User: An arginine near the C-terminus of the target, the lipopolysaccharide export protein LptA from Xanthomonadales, juts from a largely nonpolar helix. How does this 92-residue minibinder meet it?

Target: MLKQTLLALMIGAASMTAQALTIERSTTISDDFGGYATIQSSGVVGEQSGLRVANAEFVNFHPRSEQSEVSGSVQREVLRDGELVSVSYDGSLQLSGQRDGQANELSIEFTDLRIERGEESADLSGTLSLNGNSIDAAEAPQAVRAVLLGLLRFFRA

Starting binder: QDFYDDDELSESELFVLAAFFIFLKNGGKVNLKDFLDYLEGFDEDDYYDFKYDLFDNDDEIDDDDFFRKFYERNPNLEDDMLFFLANFLKEQ

Backbone model:
Amino acid sequence: MLKQTLLALMIGAASMTAQALTIERSTTISDDFGGYATIQSSGVVGEQSGLRVANAEFVNFHPRSEQSEVSGSVQREVLRDGELVSVSYDGSLQLSGQRDGQANELSIEFTDLRIERGEESADLSGTLSLNGNSIDAAEAPQAVRAVLLGLLRFFRA
Amino acid sequence: QDFYDDDELSESELFVLAAFFIFLKNGGKVNLKDFLDYLEGFDEDDYYDFKYDLFDNDDEIDDDDFFRKFYERNPNLEDDMLFFLANFLKEQ
Repeated sequence: MLKQTLLALMIGAASMTAQALTIERSTTISDDFGGYATIQSSGVVGEQSGLRVANAEFVNFHPRSEQSEVSGSVQREVLRDGELVSVSYDGSLQLSGQRDGQANELSIEFTDLRIERGEESADLSGTLSLNGNSIDAAEAPQAVRAVLLGLLRFFRA
Repeated sequence: QDFYDDDELSESELFVLAAFFIFLKNGGKVNLKDFLDYLEGFDEDDYYDFKYDLFDNDDEIDDDDFFRKFYERNPNLEDDMLFFLANFLKEQ
């Protein structure tokens, strides 16, 4: 825990002497309602390859309004190999909001939810659980996949 | 700066999200079957018209600008997406 700041400083001070760059960032975002999000990311980025890992922790975080609340943690890993990108998610989130004046809640659990993007396509794999219902990501309808990835856009570092 | 440009939503994913937005704006209920039926009839001309209406031209769409424009037109979008994901496994 208390060594992370020293490691971040050492990595951030490393000179760019090869085709790869080592990066580490840490950010805390507070809302107006007593919630916060902490995002820690690190990675190695080369000319045609890279690996980035981000860990986000949400504590009653309100990204848009008092009625929109997120809690939980998620690890996002991005691996780039030329034009190919592989993204994985692991963790869990509890989201709440309101729809037509009624409570609207979603609990998501990710078990190696992986998106492999090629030139013209994306393949999903892994397991996600939505309000306790497990789904093989490879079997998810296109509409579900697109809406899920759109919603996850808000939790990227 | 852009060497950290990682995963962005694909054009096909943006296509489906545009369809989702329009479907809801036109009074569609958040329901998987009804949305899939709408999506079958949603084509590239519909998507182009949506992008032109939203951004005035064919310029490349930044994901942040895309969702910002969505929220200007539909402030309930996040809740609709959340409701869709929470309920698509329930019987229709």

Reply: Binder D63, D64 and F67 surround that arginine, R153, while binder helix 5 lies between the target's helix and strands. All structures and binding effects here are computed, not measured. Mutations always refer to the binder, and the residues they touch to the target.

User: F35 in helix 2 touches A143, and L82 in helix 5 touches L95, S96 and N104 through L106. Is binding lost with F35A/L82V?

Reply: Yes, predicted binding declines. A35 has no steady contact, and V82 keeps L95 and L106 and adds L151 but loses the rest. Both smaller side chains probably leave gaps.

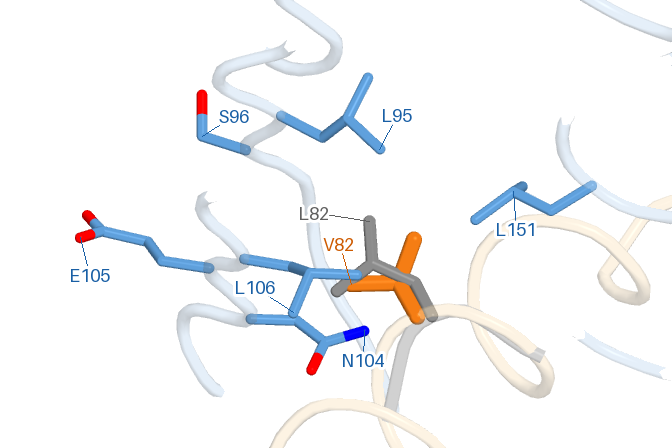
L82V near target L95, L106 and L151, with the old side chain gray, the new orange and target residues blue. Dashes in these pictures mark polar contacts in a single prediction; a bond that most other predictions lack is treated as absent in the text.

User: E13 in helix 1 pairs with R117. In helix 5, D79 meets Q98 and N104, and D80 pairs with R99. Does E13L/D79Y/D80S lose affinity?

Reply: Yes, predicted affinity falls sharply, and no reliable pose emerges. Removing acids from an arginine-rich surface may be the cause.

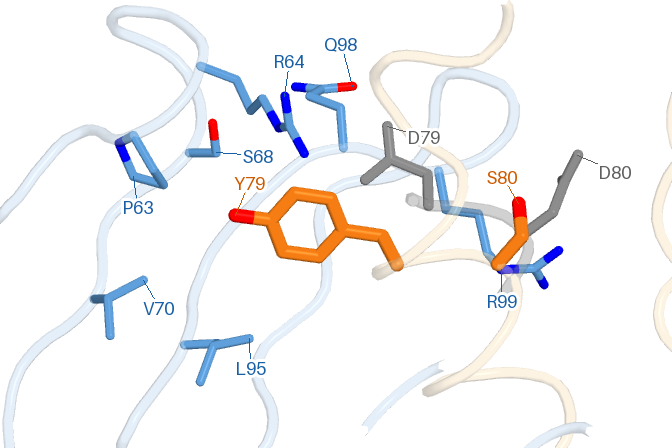
D79Y and D80S near target R64, Q98 and R99.

User: V16 and F20 in helix 1 cover Q142, A146 and V147, and D64 in helix 4 pairs with R153. How does V16P/F20I/D64Q affect recognition?

Reply: Modelled recognition suffers badly. P16 and I20 keep those neighbours, but Q64 loses the salt bridge. Proline may also distort helix 1.

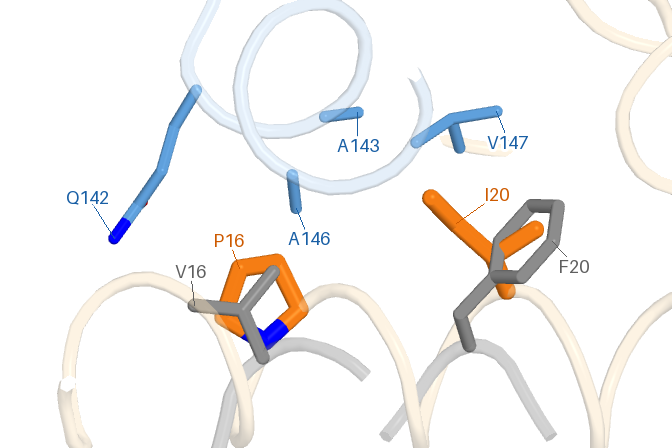
V16P and F20I near target Q142, A146 and V147.

User: In helix 5, F84 rests on A143, V144 and V147, and F88 on L130, I135 and V144. Does F84I/F88M improve on the incumbent?

Reply: No, predicted binding declines steeply. Neither replacement holds a steady contact, suggesting this nonpolar patch needs the reach of aromatic rings.

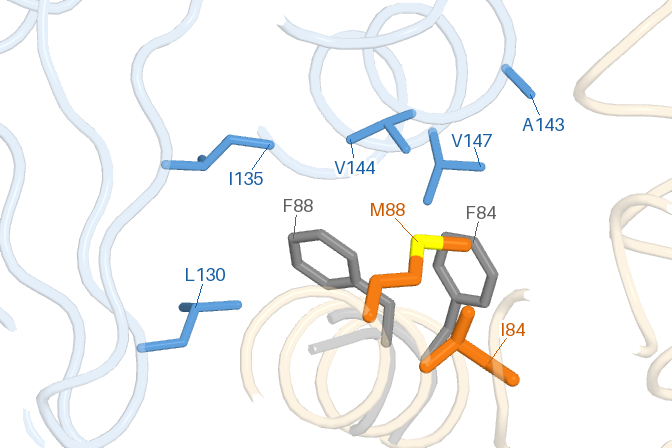
F84I and F88M near target L130, I135 and V144.

User: Along helix 4, D63 pairs with R153, F67 covers G150, R153 and F154, and Y71 meets R64 and F154. True or false: D63F/F67N/Y71A costs binding.

Reply: True, the predicted loss is large, with no dependable pose. A charge pair and the aromatic cover over F154 probably go together.

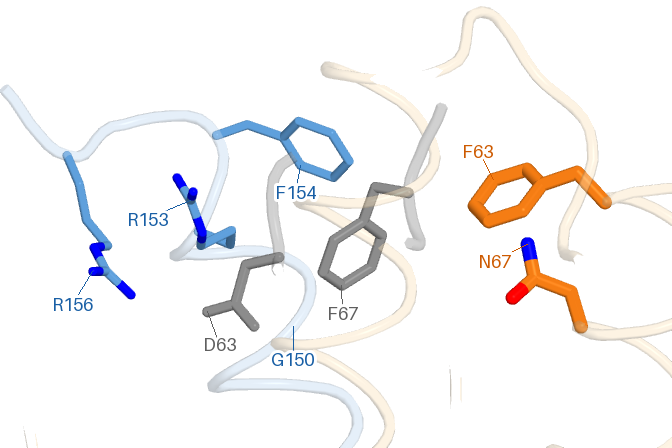
F67N and D63F overlaid on the earlier pose, near target R153 and F154.

User: D64 pairs with R153, and L85 in helix 5 nestles against L106, V147, L148 and L151. Is binding lost with D64R/L85A?

Reply: Yes, predicted binding drops heavily. R64 of the binder finds no steady partner, and A85 touches only L106 and L130. Charge repulsion and an underfilled pocket are both plausible.

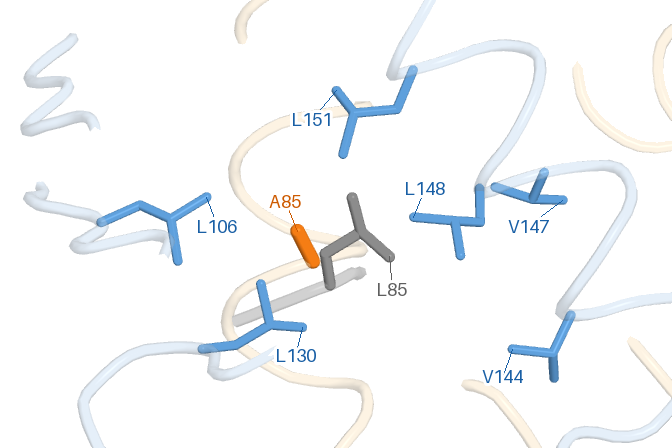
L85A near target L106, V147, L148 and L151.

User: D79 meets Q98 and N104, and nearby F83 lies on R99 and N104. Does D79S/F83H lose affinity?

Reply: No, predicted affinity is preserved. S79 hydrogen-bonds to N104 and the Q98 and R99 backbone, and H83 to N104. This polar edge seems to accept hydrogen bonds in place of packing. The starting design remains the incumbent.

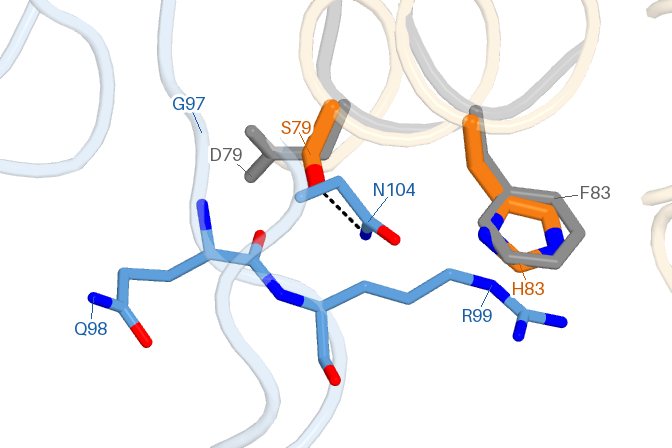
D79S and F83H near target Q98, R99 and N104.

User: Loop residue D7 meets V87, R117 and R156, L17 in helix 1 touches A146 and V147, and L85 fills its nonpolar pocket. What does D7L/L17A/L85K do to recognition?

Reply: Predicted recognition suffers severely, leaving no trustworthy pose. Burying lysine among leucines is likely costly, though the other mutations also remove charge and bulk.

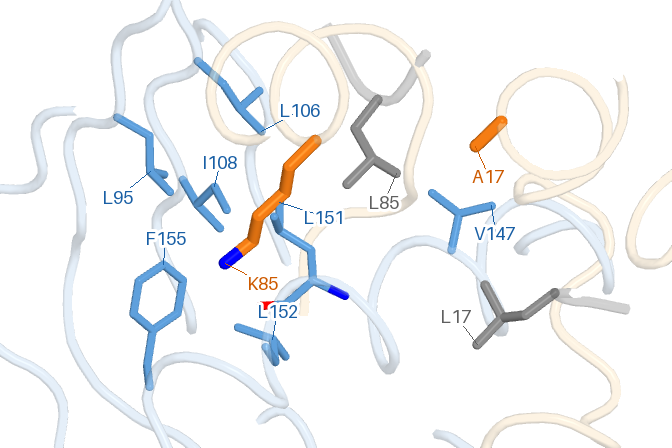
L85K and L17A overlaid on the earlier pose, near target L106, V147 and L151.

User: D64 pairs with R153, while E78 in helix 5 pairs with target R64 and touches F154. Does D64S/E78R bind better than the incumbent?

Reply: No, computed binding is far weaker, and the pose is uncertain. Both salt bridges presumably vanish, with a positive charge now facing target R64.

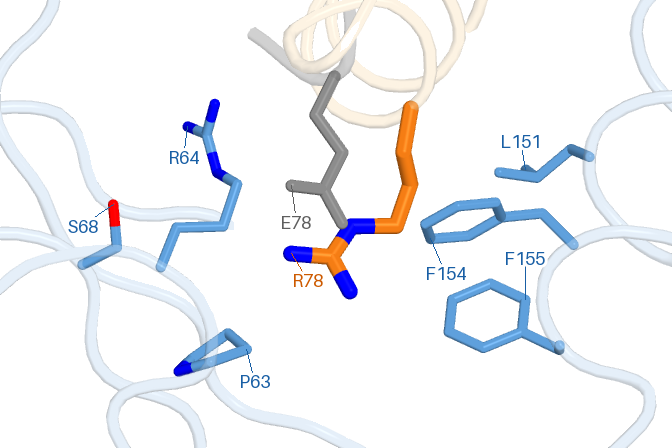
E78R near target R64, S68 and F154.

User: Loop residue D6 grazes R80, D79 meets Q98 and N104, and L89 in helix 5 touches N133. True or false: D6W/D79Q/L89A costs binding.

Reply: False; predicted binding rises greatly, making this the incumbent. W6 lies on V85 and makes a backbone hydrogen bond with R76, Q79 meets S68 and R99, and A89 touches L130 and makes a backbone hydrogen bond with N133. Binder D7 and E8 gain salt bridges to R153 and R76. A better-seated loop may help, but no mutation is isolated.

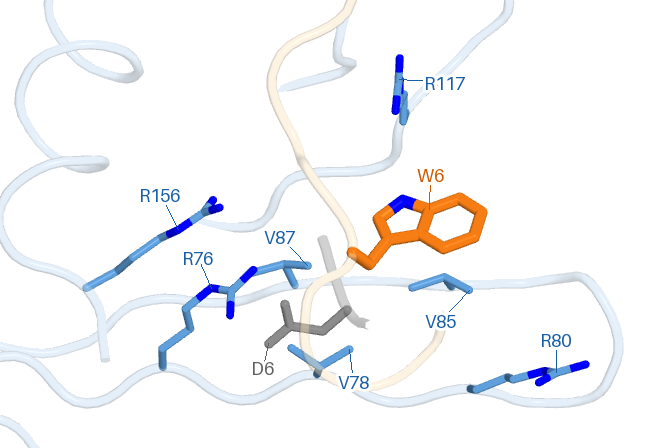
D6W near target R76, R80 and V85.

User: E13 now pairs with R145 and touches A146, F20 rests on V147, and L85 on L106, V147 and L148. Is binding lost with E13V/F20Y/L85Y?

Reply: Yes, predicted binding collapses, without a convincing pose. Tyrosine may crowd the pocket at 85, and valine cannot form a salt bridge.

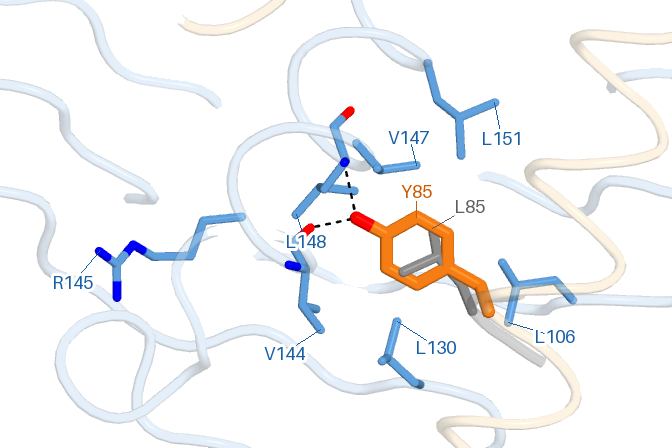
L85Y near target L106, V147 and L148.

User: Loop residue E8 pairs with R76 and R156 and meets V87, Y89 and I115. V16 covers Q142, A143 and A146. Does E8S/V16I lose affinity?

Reply: No, modelled affinity holds. I16 keeps its neighbours, while S8 only brushes R117 and R153. Binder D7 takes over R76, perhaps compensating. The incumbent stays.

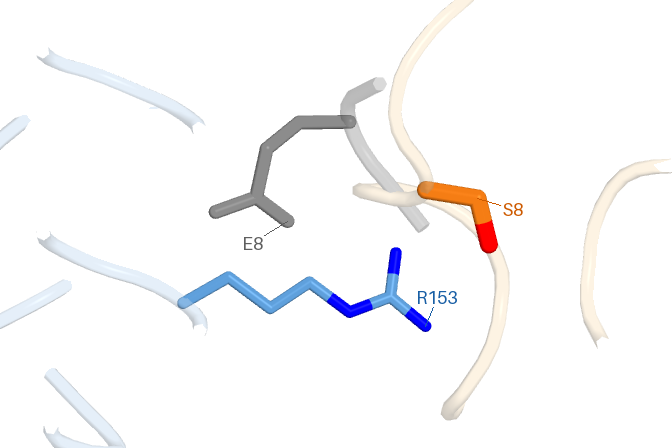
E8S near target R153, with the old binder overlaid on the new pose.

User: E13 meets R145 and A146, L17 touches A146 and V147, and F88 covers L130, I135, P141 and V144. How is recognition with E13Y/L17Y/F88M?

Reply: It is predicted to suffer greatly. Y13 lies along R145, A146 and L149, Y17 hydrogen-bonds to the A146 and G150 backbone, and M88 keeps only I135 and V144. The new contacts apparently cannot offset the lost charge and packing.

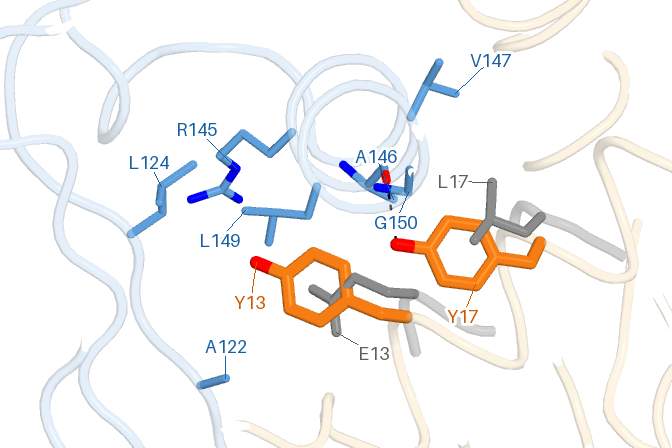
E13Y and L17Y near target R145, A146 and G150.

User: F67 covers G150, R153 and F154, Q79 meets S68 and R99, and M81 in helix 5 touches V147, G150, L151 and F154. Does F67Y/Q79H/M81W beat the incumbent?

Reply: No, expected binding falls a long way. Y67 loses F154, H79 shifts to G97, and W81 keeps its neighbours, adding a hydrogen bond to the V147 backbone. Extra bulk may crowd the target helix.

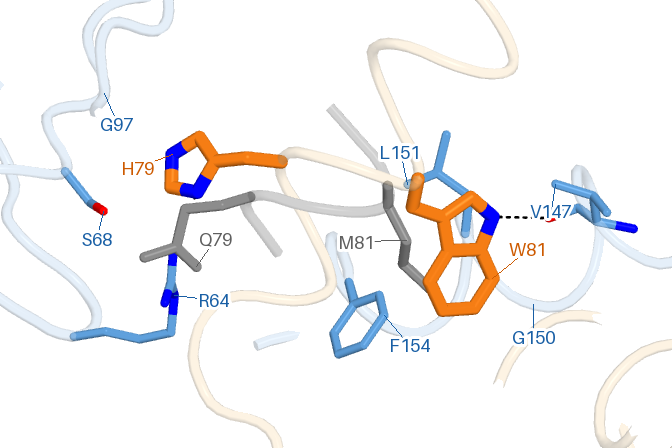
Q79H and M81W near target G97, V147 and F154.

User: Loop residue Y4 lies on V45 and R52, and F20 on V147. True or false: Y4H/F20I costs binding.

Reply: True, much predicted binding is lost. H4 has no steady contact, and I20 only skims A143 and V147. Both positions may need their larger rings.

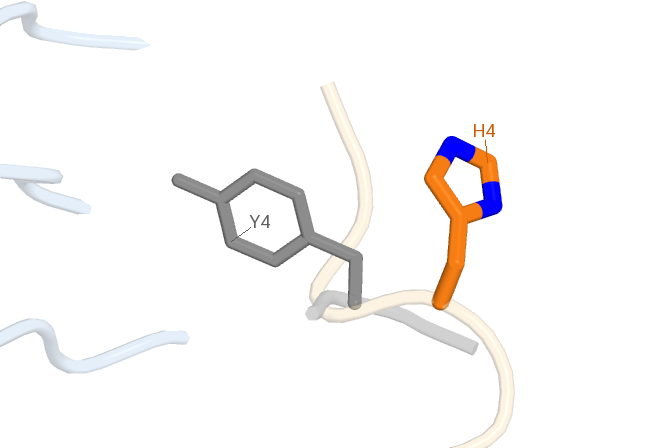
Y4H, with the old binder overlaid on the new pose.

User: L17 touches A146 and V147, and loop residue N76 touches R99. Is binding lost with L17W/N76D?

Reply: Yes, predicted binding declines, although D76 pairs with target R64. W17 hardly reaches A146 and G150, and binder F67 slips off G150 and F154, so tryptophan may fit poorly.

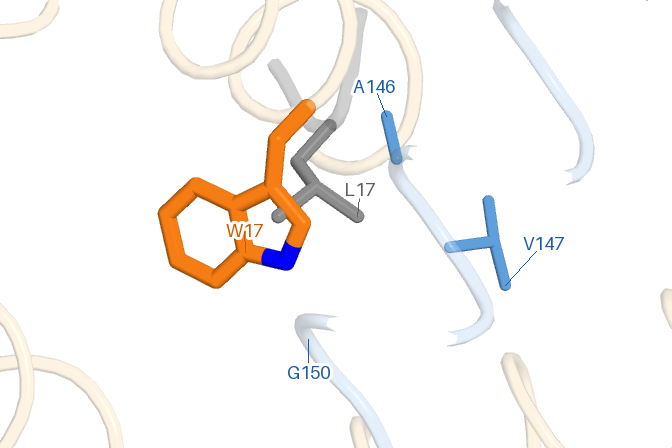
L17W near target A146, V147 and G150.

User: W6 meets R76 and V85, and L32 in helix 2 only brushes A143 and V144. Does W6E/L32Y lose affinity?

Reply: No, it gains predicted affinity and becomes the incumbent. E6 pairs with R80, Y32 rests on P141 and V144, and binder D5 and D7 pair with R76. Better charge matching, added packing or both could be responsible.

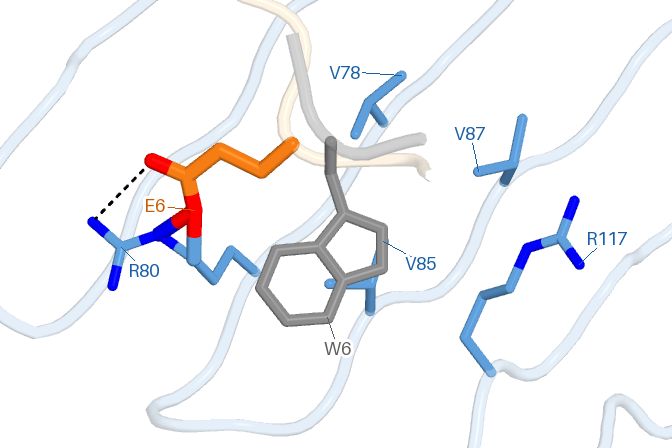
W6E near target V78, R80 and V85.

User: In the N-terminal loop, F3 touches S41 and R52, D5 pairs with R76 and R156, and L9 touches L149 and R153. How does F3Y/D5I/L9Y affect recognition?

Reply: Predicted recognition is essentially unchanged, so the incumbent stays. Y3 moves to I23, I5 lies on G50 through R52, V78 and R80, and Y9 adds a hydrogen bond to the L149 backbone. Binder E6 switches to R52 and R76, suggesting an adaptable loop.

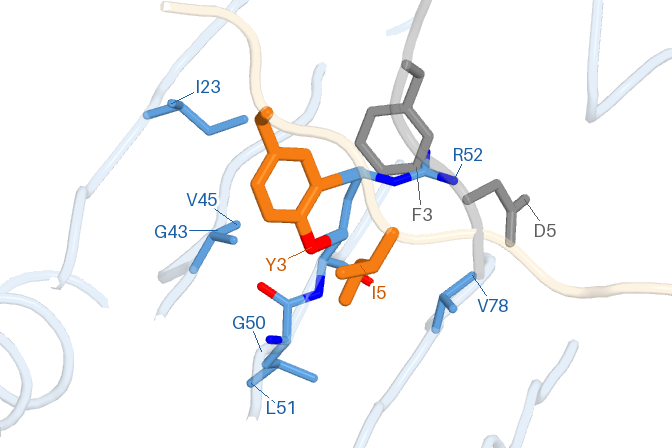
D5I and F3Y near target I23, R52 and V78.

User: Which design is best overall?

Reply: The one carrying D6E/L32Y/D79Q/L89A relative to the start. Its predicted binding is far better, and its modelled interface is confident.

Final binder: QDFYDEDELSESELFVLAAFFIFLKNGGKVNYKDFLDYLEGFDEDDYYDFKYDLFDNDDEIDDDDFFRKFYERNPNLEQDMLFFLANFAKEQ

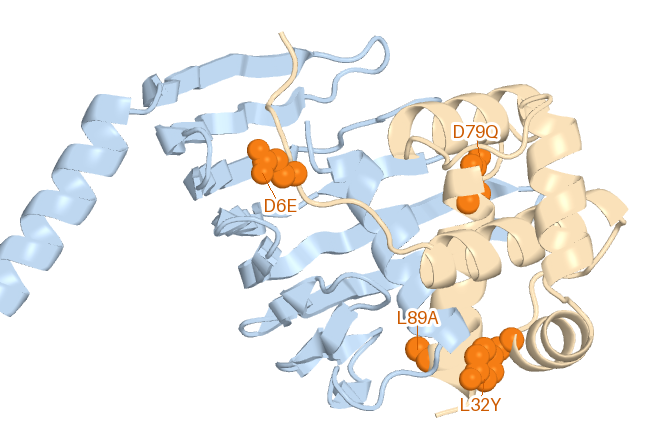
The final complex, with the target pale blue, the binder pale orange and changed side chains as orange spheres.

User: What does this target want from a binder?

Reply: The predictions favor a nonpolar core ringed by acids, though grouped mutations make each assignment an inference. Binder M81, L82, F84, L85 and F88 fill the groove around target L106, L130, V144 and V147, with leucine preferred at 82 and 85 and phenylalanine at 84 and 88. Binder L17, F20, Y32 and F67 add nonpolar cover along the target helix.

Acids are favored at binder 63 and 64 for R153, 13 for R117 and R145, 80 for R99, and 6 and 7 for R76, R80 and R117. Binder positions 3, 5, 8, 9, 79 and 83 look more tolerant. The predictions argue against shrinking or charging the core, forcing large rings into 17, 81 or 85, putting proline in helix 1, and placing positive charges opposite the target's arginines.